Minibinder mutations at the interface with a SnoaL-like protein

The target is a SnoaL-like domain-containing protein from Sphingomonadaceae, or possibly one domain of it. Its site combines helices, strands and loops, with many aromatic side chains and several glutamates.

Target sequence: MTVSGLTDREQIYDLKVRYGRAVDTYDTDLMRSCFTEGATWRYDPIGGEGQLMRGWDEFSIFWAQMQEPMQCTHQFTNFTFDIQGDDAAYSCLLLAQHWPRDADFAGGKVPLFTVGGRYDSRARRTKSGWRIYEHRETTLWECGEAGAIWGQSG

Starting 67-residue minibinder: MNFFDKLSPEELRDFFAEYMFSLHKELKESGEFSDEEIQEIMKEAFKEMMKKLTPEQQKEIARLYIF

A model of the two together, with the target as the first chain:
Amino acid sequence: MTVSGLTDREQIYDLKVRYGRAVDTYDTDLMRSCFTEGATWRYDPIGGEGQLMRGWDEFSIFWAQMQEPMQCTHQFTNFTFDIQGDDAAYSCLLLAQHWPRDADFAGGKVPLFTVGGRYDSRARRTKSGWRIYEHRETTLWECGEAGAIWGQSG
Amino acid sequence: MNFFDKLSPEELRDFFAEYMFSLHKELKESGEFSDEEIQEIMKEAFKEMMKKLTPEQQKEIARLYIF
Repeated sequence: MTVSGLTDREQIYDLKVRYGRAVDTYDTDLMRSCFTEGATWRYDPIGGEGQLMRGWDEFSIFWAQMQEPMQCTHQFTNFTFDIQGDDAAYSCLLLAQHWPRDADFAGGKVPLFTVGGRYDSRARRTKSGWRIYEHRETTLWECGEAGAIWGQSG
Repeated sequence: MNFFDKLSPEELRDFFAEYMFSLHKELKESGEFSDEEIQEIMKEAFKEMMKKLTPEQQKEIARLYIF
């Protein structure tokens, strides 16, 4: 570790922070910058397995549809790393909040949906820095109303 | 009594996701549409599918959009 550089652990941590910022600001270019070209995504619901998405084309279907109804924040903690040269496995805990774009915080009417989960993912060093090539999240608990992300309903 | 009422939550999510994947693939392979046009068609397909679901089923689909 040097004053002028980041360790691999710090770089992978920054990579995950970039992912969180991309999803929280809905920044598609930033999100793509987090992944290798042939990356995979999988999000496992409580007690089950999600579908495997291969490549940006499949992931972007759901990514693009999220844009209109929802805002969110993601917090990542309790990182662990297993770094072997240019390949790494990492895990962290997730706490994420989701709410409708039209929520009225001043009026106290925020239908919040919260997810607690774990990421277990793999990254590799590329010419452009560390990138995620296997992105896996497991939802461990949830709180609130999942349907809230589709907007206010009676 | 509708088709979706016979599916478990996992089966409903899988069906919905596979429908979206299949439609997207079909549109891309046709060569008839720009990426922007495909995105709009996919948004309309999403809306039409959601109309066929009960509120409880719609809540289940929300879980596909948690990243």

All structures here are computer models, and the effects on binding are predicted from them, not measured.

At the start, the binder's first helix lies against target Ile61 and Phe62, while its second and third meet target Gln65 and Trp150. Its tail ends in Phe67, which sits in a pocket lined by target Tyr43, Phe59, Phe62, Trp63 and Met66. Each step is made on, and compared with, the parent sequence, meaning the best design so far.

Step 1, F21I, is expected to enhance affinity. In the binder's first helix, phenylalanine spreads across target Gln51, Met53, Glu58, Ile61 and Phe62, whereas isoleucine meets only Glu58 and Phe62. Binder Ala17 and Met20 now also reach target Phe62, suggesting that the smaller side chain lets the helix settle closer. F21I joins the parent sequence.

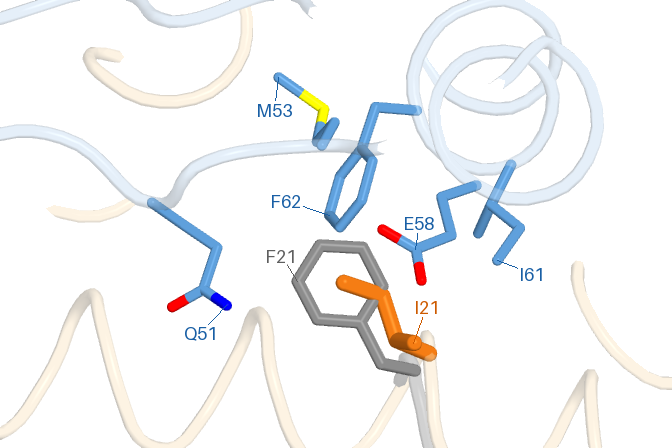
F21I, with the old side chain in gray, the new one in orange, and target Gln51, Met53, Glu58, Ile61 and Phe62 in blue. Dashes in these pictures mark polar contacts in a single prediction; the text counts only contacts that most of the models share.

Step 2, Q39A + K43Q + I61R, gives a large predicted loss and is dropped. Replacing binder Lys43 removes a salt bridge to target Glu68, and Ala39 and Arg61 offer little contact in return. Binder Phe46, Met50 and Gln58 all lose target Trp150. No single mutation can be blamed.

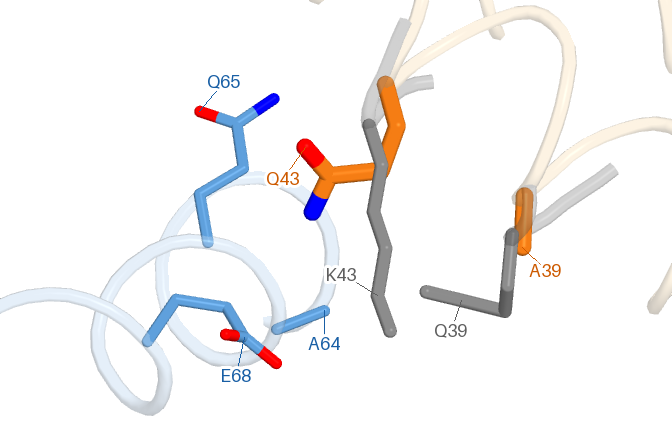
Q39A + K43Q near target Ala64, Gln65 and Glu68.

Step 3, F67I, is expected to reduce affinity sharply and is not kept. Isoleucine stays in the pocket but loses target Phe59 and Phe62, and its backbone hydrogen bonds move from target Tyr19 and Tyr119 to His74 and His98. A flat ring probably fills this aromatic pocket better than a short, branched side chain.

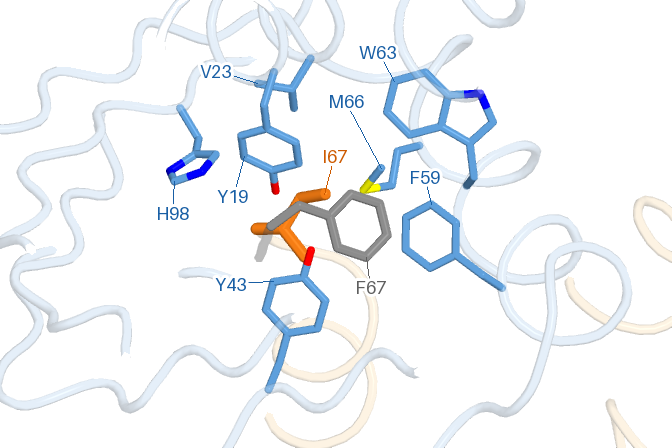
F67I among target Tyr19, Tyr43, Phe59, Trp63 and His98.

Step 4, I66L, leaves predicted affinity about level. Either isomer in the binder's tail rests against target His98, Phe113 and Val115, so this strand surface seems indifferent to where the side chain branches. The parent sequence keeps Ile66.

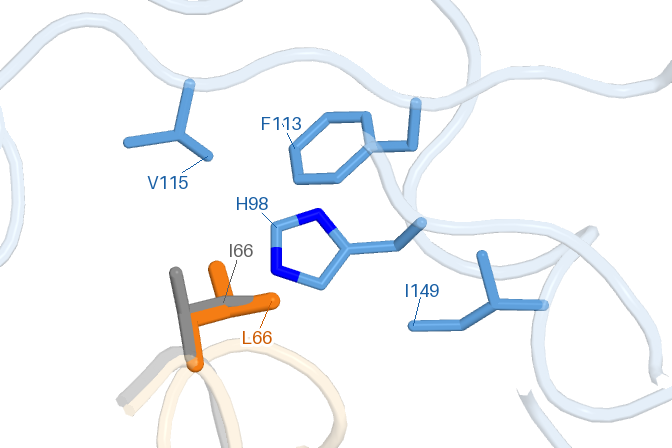
I66L beside target His98, Phe113, Val115 and Ile149.

Step 5, H24A + M42L + F67I, brings a large predicted loss and is discarded. Binder Ala24 and Leu42 both touch target Ile61, but Ile67 again gives up target Phe62 and the bonds to Tyr19 and Tyr119. Given step 3, F67I could account for the result.

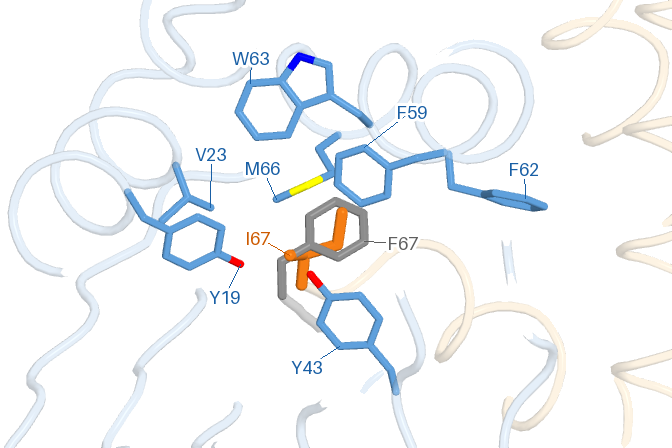
F67I surrounded by target Tyr43, Phe59, Phe62, Trp63 and Met66.

Step 6, M50L + P55E + F67I, is expected to reduce affinity and is set aside. Binder Leu50 touches target Trp150 as methionine does, and binder position 55 makes no lasting contact either way. Ile67 loses target Val23, Phe62 and Trp63, making the poorly filled pocket the likely cause.

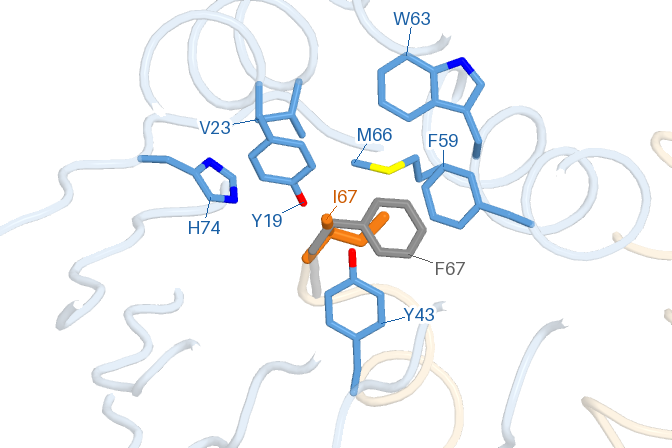
F67I with target Tyr43, Phe59, Met66 and His74.

Step 7, Y65F, produces a large predicted loss, so tyrosine stays. In the binder's third helix, the ring still meets target Phe62, Gln65 and Trp150, but it leaves Met66 and has no hydroxyl to bond with Gln65. Binder Gln58, Lys59 and Ala62 also lose contacts, so the cost may lie in how the whole helix sits.

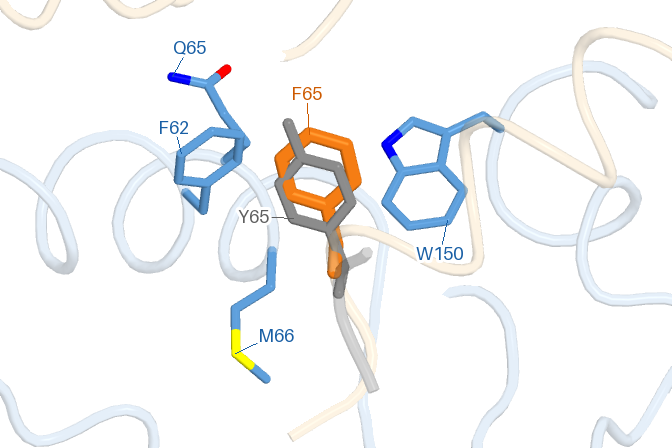
Y65F against target Phe62, Gln65, Met66 and Trp150.

In step 8, F46I is a predicted loss and is not retained. From the binder's second helix, phenylalanine spans target Gln65 and Trp150, while isoleucine reaches only Gln65. Binder Gln58 also loses its backbone hydrogen bond with Trp150. Isoleucine may simply be too short.

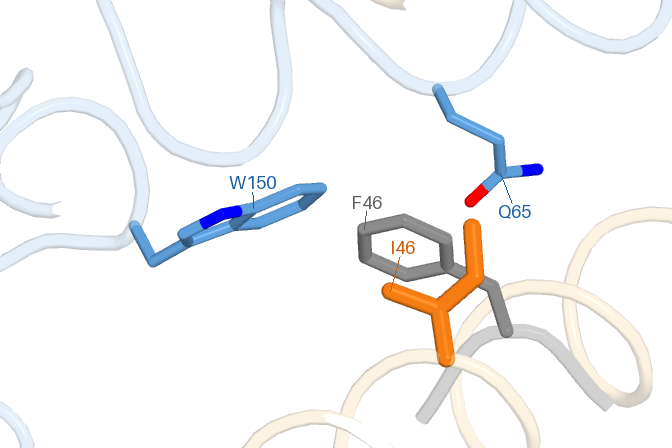
F46I next to target Gln65 and Trp150.

Step 9, Q39W + F46W + A62V, is expected to reduce affinity greatly and is dropped. Binder Trp39 finds no stable partner, Trp46 adds target Phe62 and Met66, and Val62 trades target Ile149 for Met66 and Ala146. Binder Arg13, Gln58 and Lys59 lose contacts, perhaps because the combined bulk displaces them.

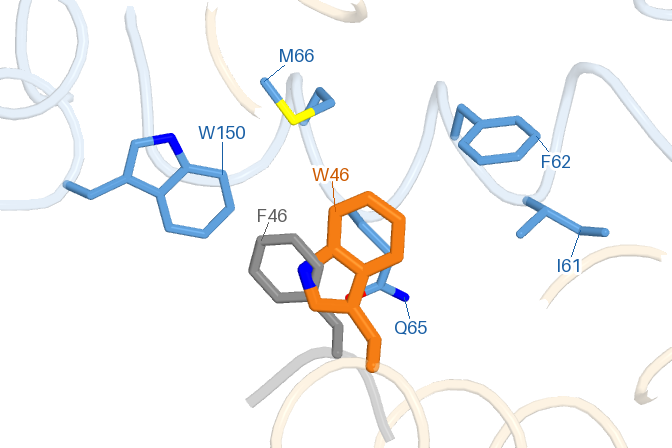
F46W with target Ile61, Phe62, Gln65, Met66 and Trp150.

Step 10, R63I, makes little difference to predicted affinity and is not adopted. The third-helix arginine's salt bridge to target Glu142 gives way to nonpolar contact with target Tyr43 and Pro45, apparently an even trade.

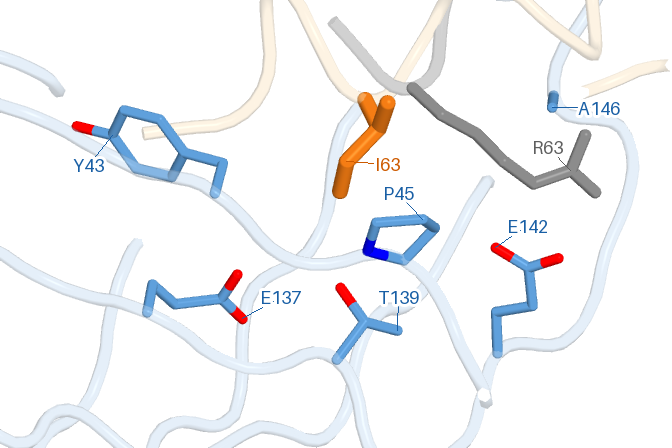
R63I near target Tyr43, Pro45, Thr139 and Glu142.

Step 11, M42E + F46W + F67Y, yields a predicted loss and is discarded. The binder shifts: Tyr67 leaves the pocket for target His98, Phe113, Val115 and Trp150, Trp46 exchanges target Trp150 for Phe62, and Glu42 remains peripheral. The pocket may not accommodate an added hydroxyl, though that mutation is not tested alone.

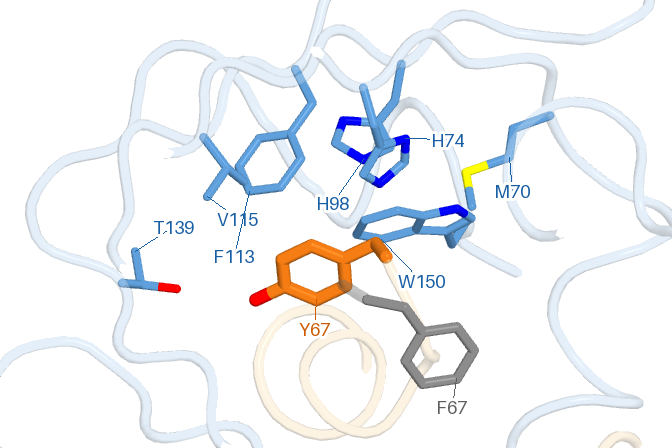
F67Y with target His98, Phe113, Val115 and Trp150.

Step 12, K59E, is predicted to be roughly neutral, and lysine stays. Lysine lies against target Ala146 and Gly147, and glutamate hydrogen-bonds to their backbone. Lost contacts, including binder Gln58's bond with target Trp150, may offset this.

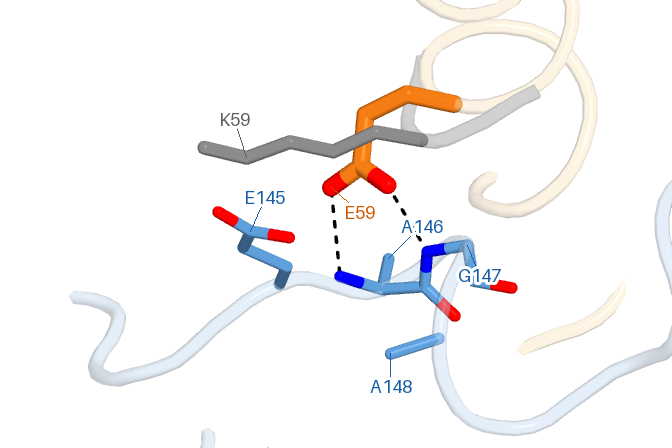
K59E beside target Glu145, Ala146, Gly147 and Ala148.

Step 13, F46R + A62L + R63Y, is expected to enhance affinity. Binder Arg46 keeps contact with target Trp150 while adding a hydrogen bond to Gln65 and a salt bridge to Glu68. Binder Leu62 extends alanine's contacts with target Ile149 and Trp150 to Phe113 and Ala146. Binder Tyr63 replaces the salt bridge to target Glu142 with a hydrogen bond and leans on Pro45 and Thr139. Binder Tyr65 loses its bond to target Gln65, so that bond appears dispensable here. The mutations share the credit, and all enter the parent sequence.

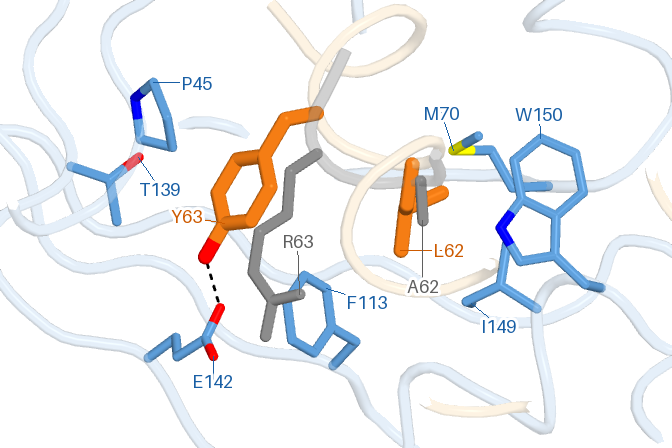
A62L + R63Y among target Pro45, Phe113, Thr139, Glu142, Ile149 and Trp150.

Step 14, R46Q + K47R + L62E, results in a predicted loss and is not kept. Binder positions 46 and 47 both lose salt bridges to target Glu68, and Gln46 misses target Trp150. Binder Glu62 puts a charge on a hydrophobic patch and loses target Phe113 and Ile149. Any of these could contribute.

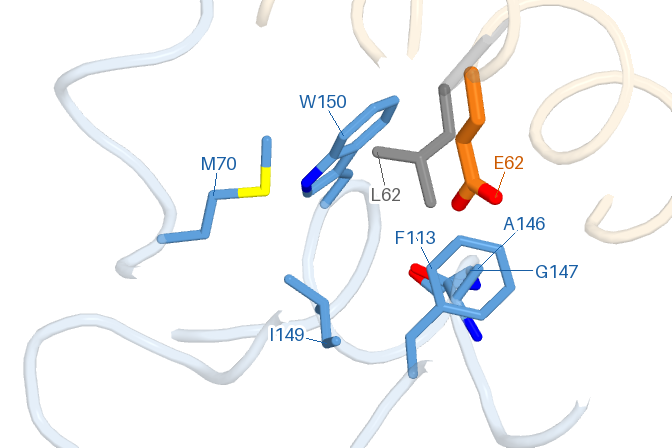
L62E facing target Phe113, Ala146, Ile149 and Trp150.

With M42L in step 15, expected affinity is essentially unchanged. Both side chains only graze target Ile61 and Gln65 from the second helix, which probably explains the tolerance. Met42 remains.

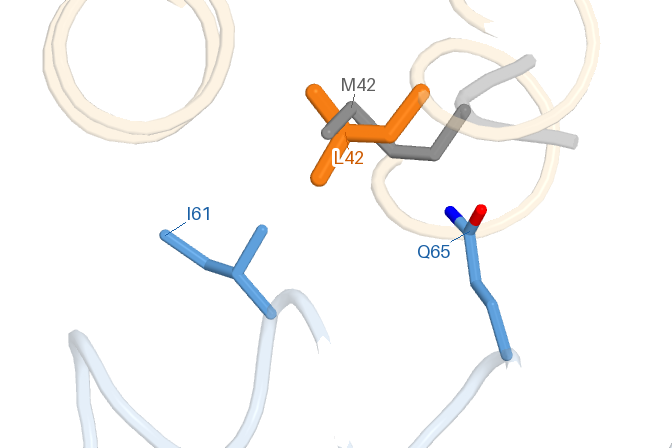
M42L near target Ile61 and Gln65.

Step 16, Q58K, shows no clear predicted gain or loss and is not adopted. Side-chain contact moves from target Ser153 to Trp150, while the backbone hydrogen bond with Trp150 survives the swap.

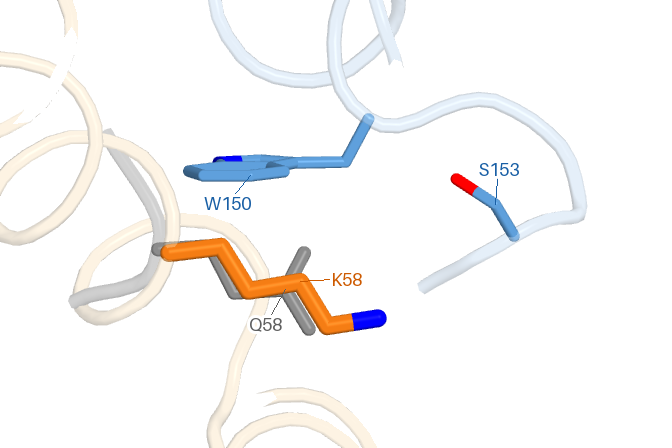
Q58K beside target Trp150 and Ser153.

Step 17, M50L, gives a predicted gain and is kept. Both second-helix side chains rest on target Trp150, and the only other change is that binder Phe67 loses target Val23. The contacts do not explain the improvement.

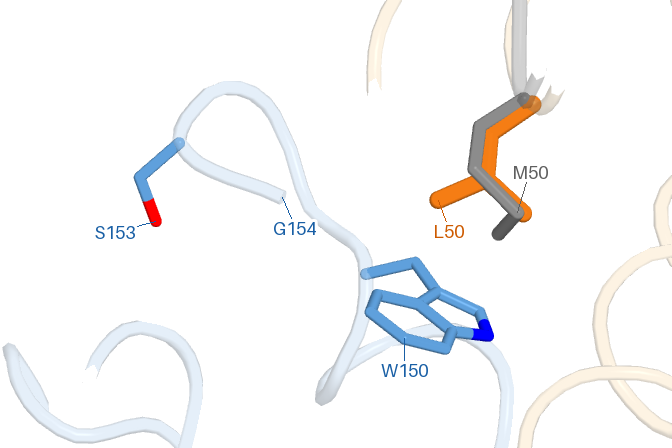
M50L with target Trp150, Ser153 and Gly154.

The best design overall carries F21I + F46R + M50L + A62L + R63Y. It shows a large predicted gain over the start, and its interface is modelled with confidence.

Final sequence: MNFFDKLSPEELRDFFAEYMISLHKELKESGEFSDEEIQEIMKEARKEMLKKLTPEQQKEILYLYIF

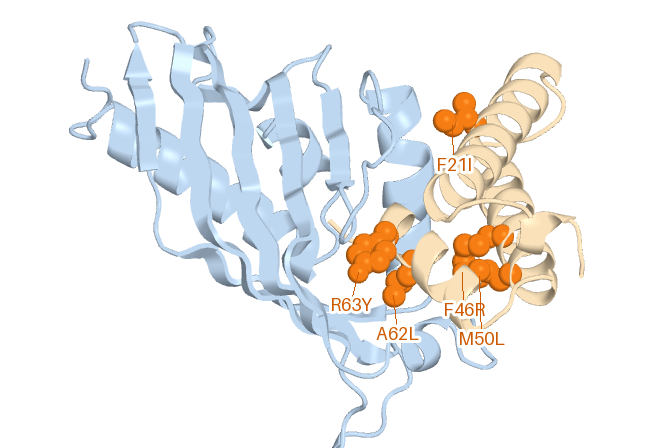
The final complex, with the target in pale blue, the binder in pale orange and the mutated side chains as orange spheres.

For this target, the predictions favor phenylalanine at binder position 67 to fill the aromatic pocket, and tyrosine at 65 against target Phe62, Gln65 and Trp150. They prefer isoleucine to phenylalanine at binder position 21, and leucine to methionine at 50. They also favor, as a set, binder Arg46 reaching both target Trp150 and Glu68, Leu62 on the hydrophobic patch, and Tyr63 between target Pro45 and Glu142. Binder positions 42, 58, 59 and 66 tolerate the single swaps tried.

The predictions argue against isoleucine at binder position 46 or 67 and phenylalanine at 65. Less certainly, since the evidence comes from combined mutations, they discourage tyrosine at 67, tryptophan at 46, a negative charge at 62, and giving up the salt bridges to target Glu68.